Side-chain replacements in a nanobody against a Clostridioides PRD protein

The target was a PRD domain-containing protein from Clostridioides, possibly a single domain of it. The site was mostly helical, combining a methionine-rich stretch near the N-terminus with hydrophobic and polar side chains farther along the chain.

Target sequence: MDTRIMMLYHTGMIDKSTKDYLIYVINQLEAKGFDKESDNMARMITHFAMAISRQQQGKVIDEMDSFLFEDIKNNENYEQAKNLWDEMNLKLSIEFNENEVRFMVLHLSTLIGDK

Starting nanobody (VHH): AVQLQASGGGFVQPGGSLRLSCAASGFLPNVLISGWFRQAPGKEREFVSAIREITGSAYYADSVKGRFTISRDNSKNTVYLQMNSLRAEDTATYYCARLALVIDRYYKIPWLKDVWGQGTQVTVSS

Predicted starting complex, target first:
Amino acid sequence: MDTRIMMLYHTGMIDKSTKDYLIYVINQLEAKGFDKESDNMARMITHFAMAISRQQQGKVIDEMDSFLFEDIKNNENYEQAKNLWDEMNLKLSIEFNENEVRFMVLHLSTLIGDK
Amino acid sequence: AVQLQASGGGFVQPGGSLRLSCAASGFLPNVLISGWFRQAPGKEREFVSAIREITGSAYYADSVKGRFTISRDNSKNTVYLQMNSLRAEDTATYYCARLALVIDRYYKIPWLKDVWGQGTQVTVSS
Repeated sequence: MDTRIMMLYHTGMIDKSTKDYLIYVINQLEAKGFDKESDNMARMITHFAMAISRQQQGKVIDEMDSFLFEDIKNNENYEQAKNLWDEMNLKLSIEFNENEVRFMVLHLSTLIGDK
Repeated sequence: AVQLQASGGGFVQPGGSLRLSCAASGFLPNVLISGWFRQAPGKEREFVSAIREITGSAYYADSVKGRFTISRDNSKNTVYLQMNSLRAEDTATYYCARLALVIDRYYKIPWLKDVWGQGTQVTVSS
């Protein structure tokens, strides 16, 4: 059980559906061979928790710099990260805007680079 | 680096009380949540209590609600867990933790970093 997700849930920072979804995501990633205890998993999953909360509240964050987005697209793991996001997104009950998707693909690219 | 020091565990009879302390040995900016978890042998680590640092609001697992009280002393950078009416099922190693907001300097991406203390043993036995 991810103790960070449990702290967020038990203090009302994320709701039950978000908690259940994120635990599902961690389990699916672990089944694919990702280390659920890695620093990059922690960075990805806690960012994802906050991003879901932002979408639920209609809040936004600053747009990703265009030069950074070009670097991400040229990353060797970019296509795999996009595919992984698409798979994860199938079970997500809210819609992410394009900017939030870009940040998620960045996190997934770094996570894939750990393997 | 910030380290957390949990203390105050011990042996106590059912119905007794203990007070756990969690002191921080450095500055950790942007702490959102301070809390306590516990783990009994052969079981998963489970949530016990937490406090939101900004609001001071306290939260409890159903199994401890009404018996445990979380509090803080900001002048001592310490979080406490007062445990009353202890039961055998409260026997566990208790861990304190803090969850802090960190923003990646290069990408400006927020994430949450957890910081843990070493456990302190609580044993409730007749």

All structures and binding effects here were computed, and none was measured. Numbering runs sequentially along each chain and follows no antibody scheme. Every replacement was in the binder, and each mutant was compared with the baseline, meaning the best design up to that point.

Bearing I33F in CDR1, the binder was predicted to bind less strongly. I33 had nestled among target M7, L8, T11 and M13, whereas the phenylalanine no longer reached L8. Binder R52 also lost its hydrogen bond to the target T11 backbone, and binder I109 left target H47. The ring may have fitted less well in this setting.

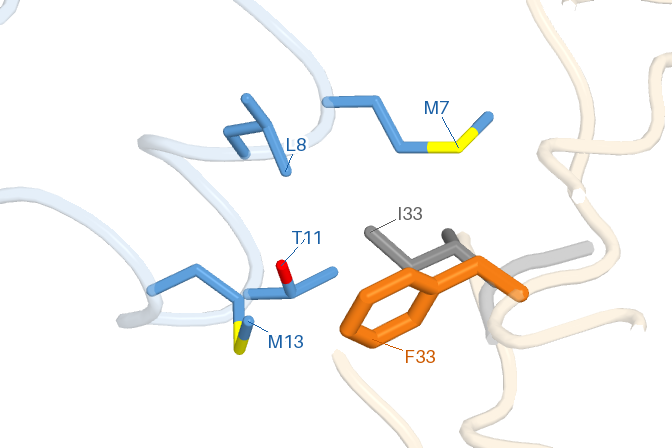
I33F beside target M7, L8, T11 and M13, with the old side chain gray, the new one orange and target residues blue. These views use one predicted model apiece and draw its polar contacts as dashes; the description keeps to bonds found in a majority of the models.

When Y107K was introduced into CDR3, modelled binding held about steady, and the baseline was retained. The tyrosine had rested on target L68 and L106, while the lysine found no lasting partner, and binder I109 again left target H47. The contacts don't explain why these losses cost so little.

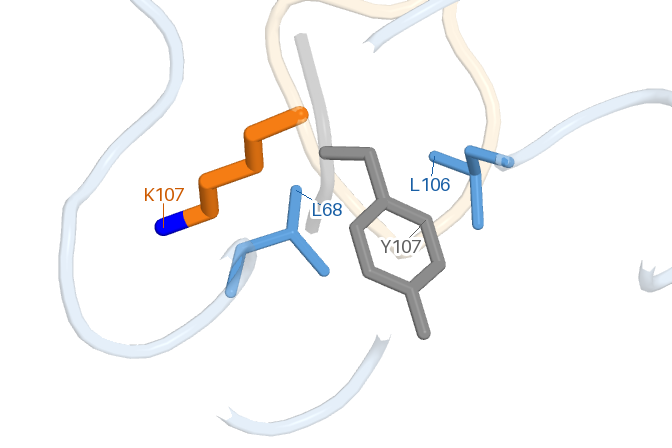
Y107K with target L68 and L106.

Making Y106F, Y107F, L112I and D114N together would probably compromise binding, according to the prediction. I112 preserved the leucine's contacts, but neutral N114 gave up the salt bridge to target R4, and F107 lost target L106. Binder Y106 had only grazed the surface. Binder I109 and W116 also lost packing, so no single replacement could be blamed.

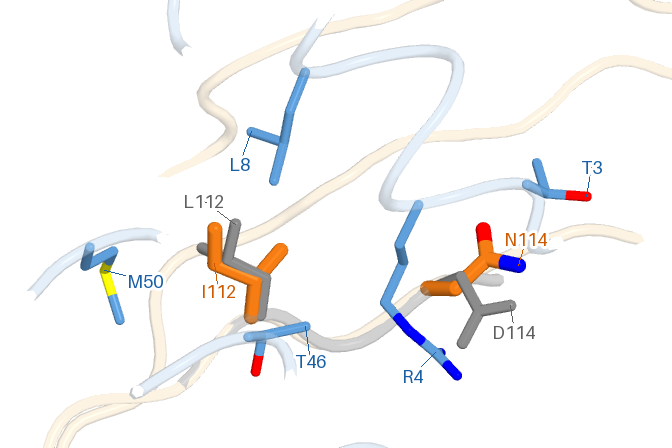
L112I and D114N with target T3, R4, L8, T46 and M50.

R52Y in CDR2 weakened predicted binding. The arginine had hydrogen-bonded to the backbone of target T11 and G12. The tyrosine leaned on target M13 instead, as did binder L32, and this added packing apparently did not make up for what the long, flexible donor had provided.

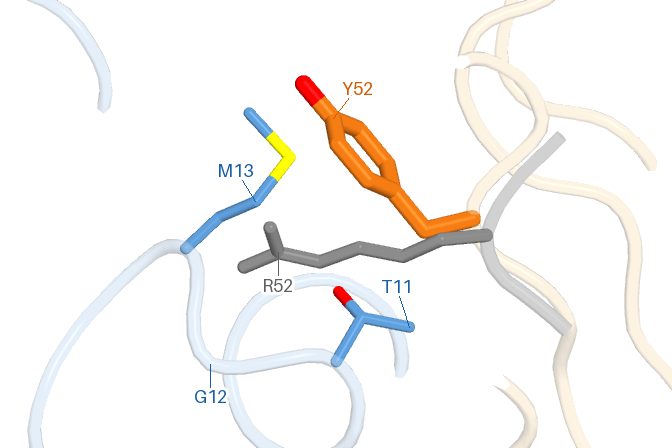
R52Y with target T11, G12 and M13.

With I109T in CDR3, the binder was predicted to bind more strongly, and this mutant became the baseline. Isoleucine had touched target H47, F103, L106 and H107, while threonine kept only F103. The shrunken contact doesn't explain the gain, although a small polar group may have suited the nearby histidines better.

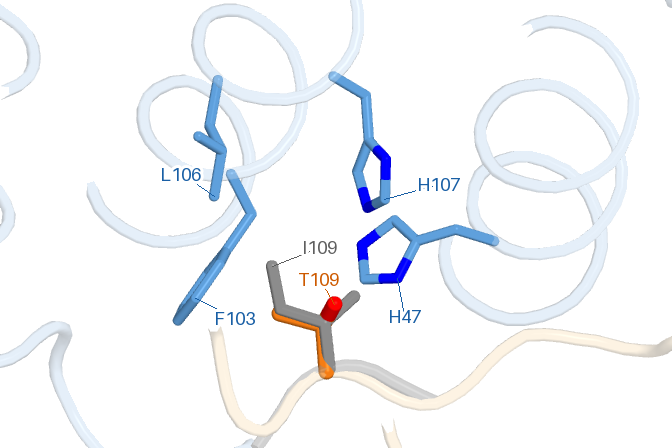
I109T with target H47, F103, L106 and H107.

When Y107I and W111Y went into this new baseline, computed binding declined sharply. I107 held target L68 and L106 but lost target T110, which the tyrosine had come to reach. Y111 gained a hydrogen bond to target R43 but gave up the tryptophan's contact with A42. Both side chains were smaller, so reduced surface coverage was a plausible cause.

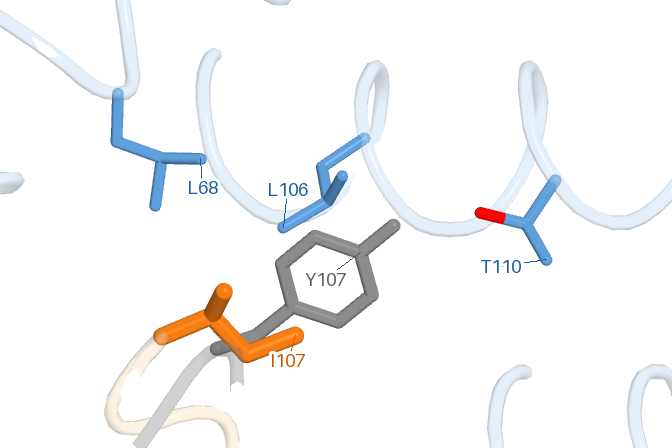
Y107I with target L68, L106 and T110.

The prediction for Y59D in CDR2 was that binding would be badly compromised. The tyrosine had lain across target H10 and T11. Aspartate hydrogen-bonded to H10 but left T11, and binder F37 came off target M6. A carboxylate is costly to strip of water, and its hydrogen bond was probably a poor trade for the ring.

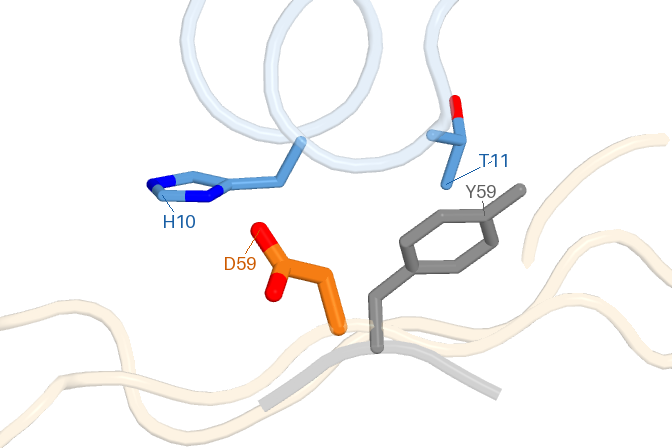
Y59D with target H10 and T11.

I33A, R52Q, A97I and L112E together greatly weakened predicted binding. No reliable bound arrangement emerged, so the new contacts were unknown. L112 had sat against target L8, T46 and M50, an unwelcoming place for a charge, and alanine removed most of the hydrophobic side chain at binder position 33. Either could have contributed, as could the other replacements.

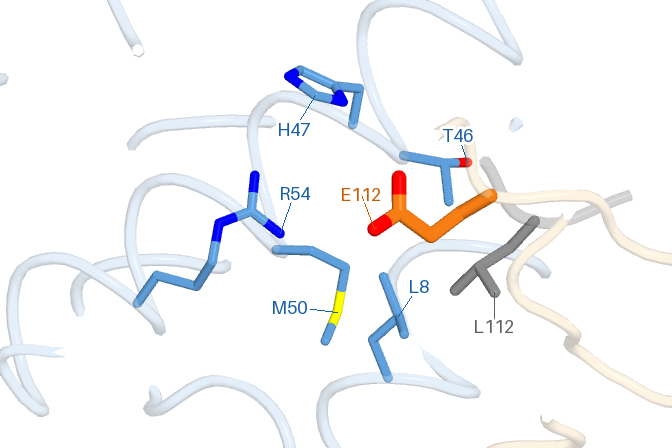
L112E with target L8, T46, H47, M50 and R54.

Carrying P110H and L112Y in CDR3, the binder was expected to bind far less strongly. H110 touched target H47, I61 and F103 but lacked the proline's backbone hydrogen bond to H47. Y112 bonded to target R54 while losing L8 and the backbone hydrogen bond to T46. The binder shifted, pulling its L99 off target R4 and M7, which suggested that the larger rings did not fit the original arrangement.

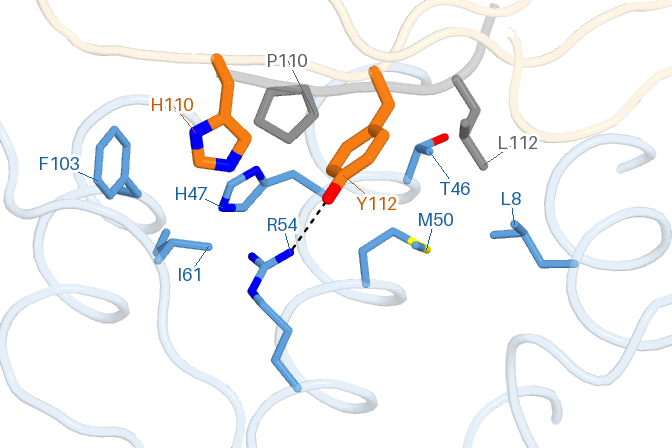
L112Y and P110H with target L8, T46, H47, M50, R54, I61 and F103.

When L32I, R52F, Y106S and W111Y were introduced, modelled binding fell steeply, and the binder could not be placed with confidence. Binder L32 and Y106 had been peripheral, whereas R52 had bonded to the target T11 backbone and W111 had covered target A42 and R43. That made R52F and W111Y the likelier suspects.

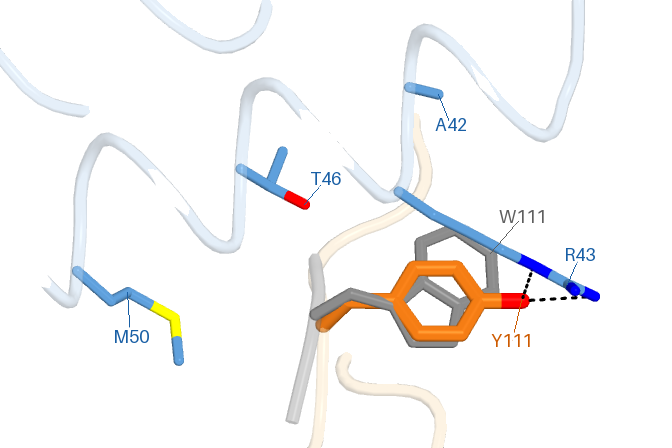
W111Y with target A42, R43, T46 and M50.

Pairing A50Q with Y59S in CDR2 would probably compromise binding severely. Where alanine had only brushed target T11, glutamine pressed against M7, H10 and T11 and bonded to the backbone of M7 and H10. S59 also bonded to the target H10 backbone but lost the tyrosine's packing. As with Y59D, new hydrogen bonds seemed unable to replace the ring, though the glutamine may have carried its own cost.

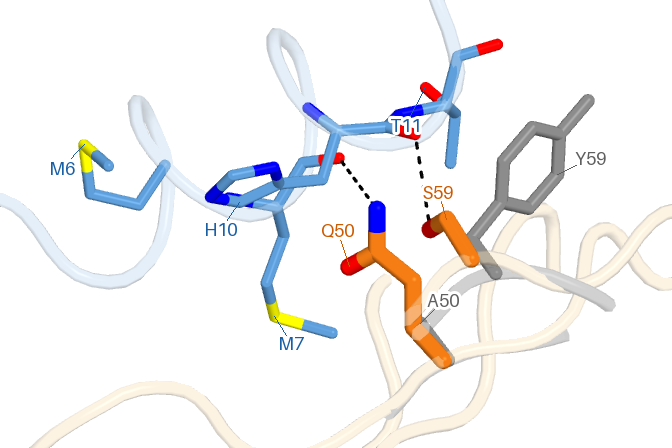
A50Q and Y59S with target M6, M7, H10 and T11.

R52D, Y59W, A97V and Y107W weakened computed binding by a wide margin. W59 kept the tyrosine's partners and V97 settled on target M7, but D52 had no stable contact and W107 lost target L68. Binder I33 and L99 both left target L8, and binder P110 lost its backbone bond to target H47. The damage was too scattered to assign to one replacement.

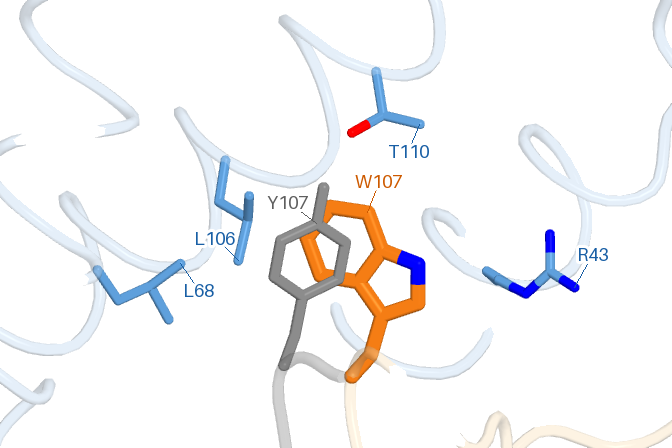
Y107W with target R43, L68, L106 and T110.

Bearing A50Y, L101I, Y106W and L112F, the binder was predicted to bind much less strongly, with no dependable complex to inspect. Binder A50, L101 and Y106 had made only glancing contact, while L112 had been seated against target L8, T46 and M50. Crowding by the larger aromatic side chains was one possible explanation.

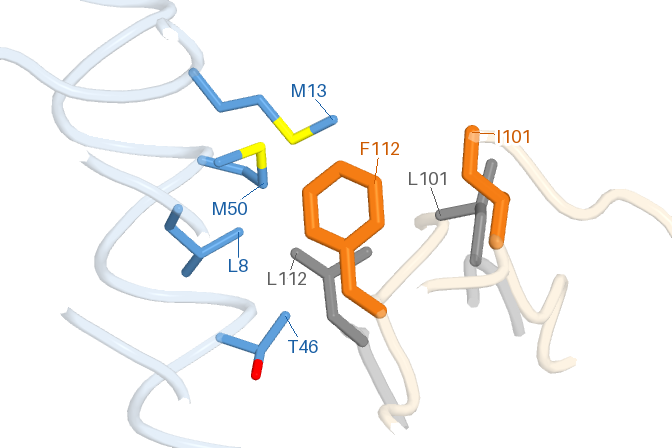
L112F and L101I with target L8, M13, T46 and M50.

When R105S, Y106R, T109I and D114E entered CDR3, predicted binding declined. Neither S105 nor R106 held on to the target. I109 regained its broader packing, and binder R52 its bond to the target G12 backbone. E114 bonded to target T3 and touched R4 and M7, but formed no salt bridge. Undoing the favorable I109T likely accounted for some of the decline.

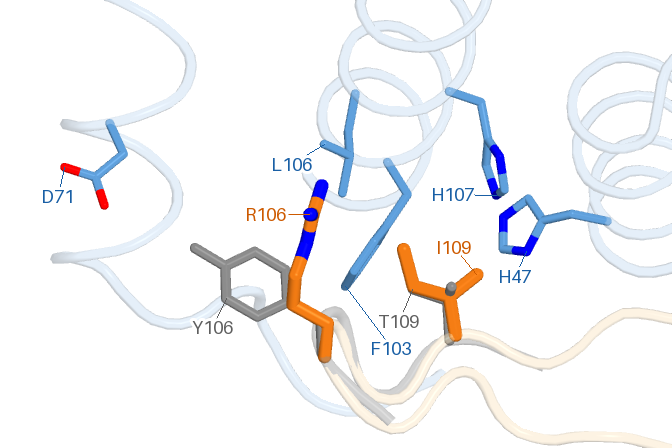
T109I and Y106R with target H47, D71, F103, L106 and H107.

Combining Y106R with D114L would probably improve binding, and both were carried into the baseline. The tyrosine had skimmed target D71, and the arginine made no persistent contact. L114 exchanged the salt bridge with target R4 for packing on T3 and R4. Exposed salt bridges are often worth little, so covering the nonpolar parts of those residues may have paid better, but neither replacement was tested alone.

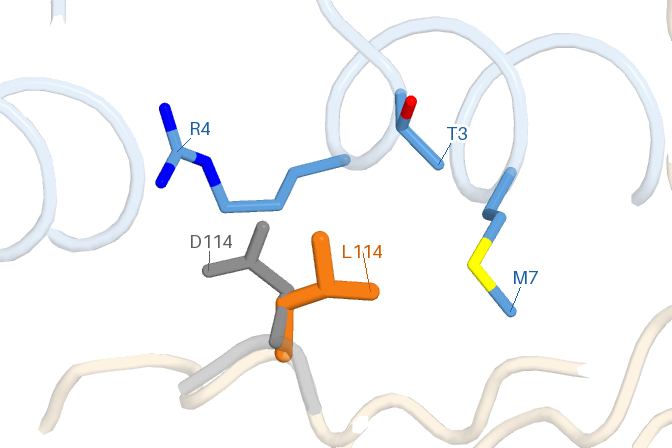
D114L with target T3, R4 and M7.

I33F, I103L, Y107F and P110K together improved predicted binding, and all four joined the baseline. F33 kept target T11 and M13 but released M7 and L8, and binder position 103 stayed out of steady contact. F107 retained target L68, L106 and T110 without the hydroxyl, while K110 lost target M50 but preserved the backbone bond to H47.

The framework also engaged further, with binder E44 bonding to the target M1 backbone and binder R45 and F47 meeting target T3 and M6, respectively. In exchange, binder R52 lost its bond to target T11, Y59 left target H10, and A97 left target M7. Since I33F alone had been unfavorable, its effect either depended on context or was outweighed.

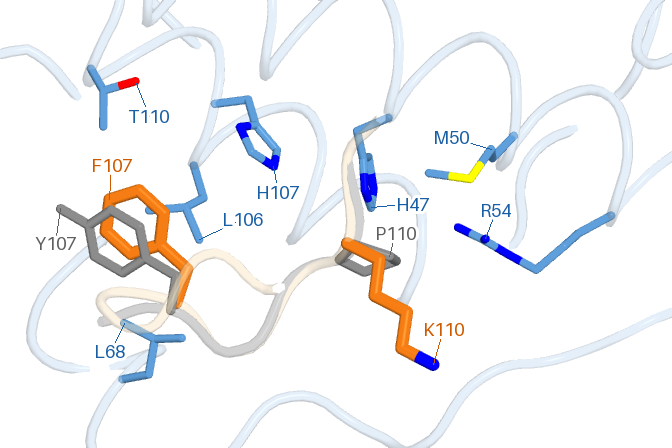
Y107F and P110K with target H47, M50, L68, L106 and T110.

With F33I, F107Y, K110P and W111Y, the binder was expected to bind far less strongly. The reversions brought back I33 on target M7 and L8 and P110 on target M50, and binder R52 recovered its hydrogen bonds. However, Y107 missed target T110 and the new framework contacts vanished. Y111 again traded target A42 for a hydrogen bond to R43. The drop exceeded the preceding gain, which cast suspicion on W111Y without isolating it.

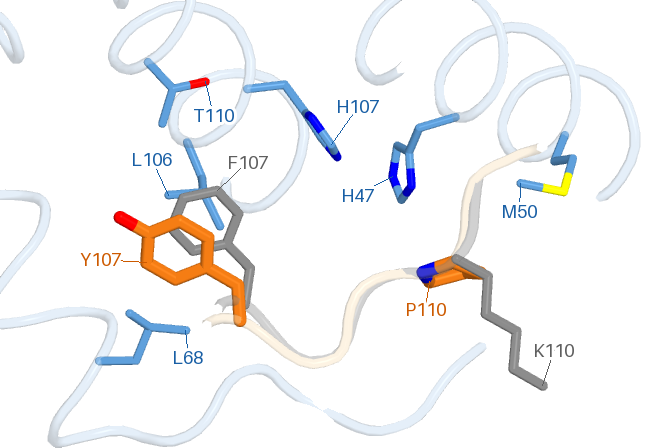
F107Y and K110P with target H47, M50, L68, L106 and T110.

When L99F and R106K were introduced into CDR3, computed binding declined greatly. F99 touched target M7 just as leucine had. Binder R106, by then near the like charge of target R43, gave way to a lysine that grazed target L68. Neither change looked harmful locally, but binder T109 lost a hydrogen bond it had acquired to target H107, and binder K110 lost its backbone bond to target H47. The replacements may have unseated that part of the loop.

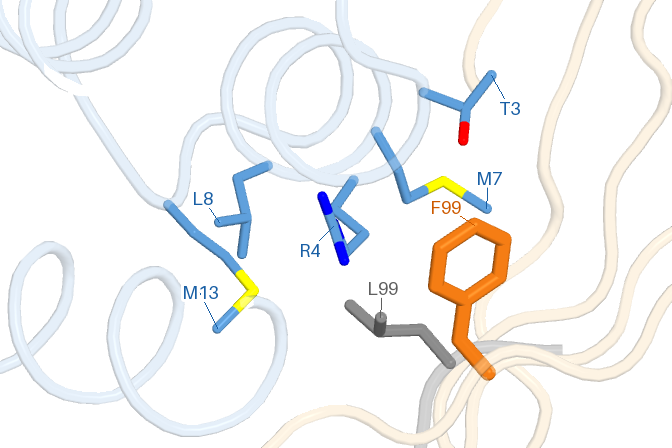
L99F with target T3, R4, M7, L8 and M13.

The best design overall carried I33F, I103L, Y106R, Y107F, I109T, P110K and D114L. It was predicted to bind far better than the starting nanobody, with a confidently modelled interface.

Final sequence: AVQLQASGGGFVQPGGSLRLSCAASGFLPNVLFSGWFRQAPGKEREFVSAIREITGSAYYADSVKGRFTISRDNSKNTVYLQMNSLRAEDTATYYCARLALVLDRRFKTKWLKLVWGQGTQVTVSS

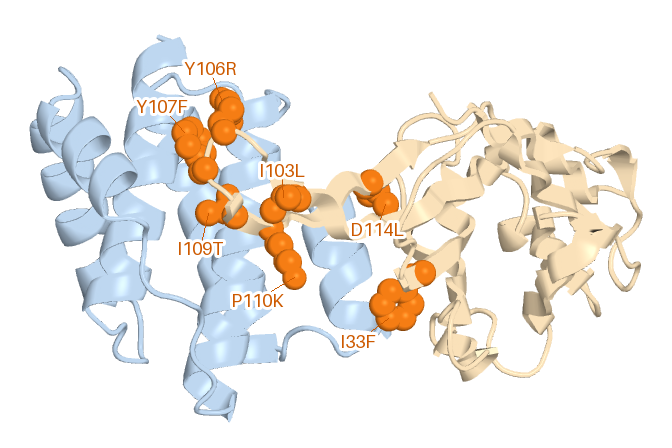
The whole final complex, with the target pale blue, the binder pale orange and side chains that differ from the start as orange spheres.

Overall, the predictions favored a binder whose CDR3 lay closely along the target helices. That meant leucine at 112 against target L8, T46 and M50, with backbone hydrogen bonds from binder positions 110 and 112 to target H47 and T46. They favored tryptophan at 111 over target A42 and R43, and a small polar threonine at 109 near target F103 and H107, the only gain traced to a single replacement. Phenylalanine at 107 and leucine at 114 belonged to favorable combinations, although 107 also tolerated lysine. On the target's N-terminal stretch, the preferred design kept binder Y59 and L99, supported by F33 and the framework aromatics F37, F47 and W116.

The predictions disfavored small polar residues at binder position 59 and tyrosine at 52. On evidence from combined replacements only, they also argued against charged or aromatic residues at 112, tyrosine at 111, and extra bulk at 50 or 99. New hydrogen bonds were generally a poor exchange when they came at the cost of aromatic packing or the backbone contacts of CDR3.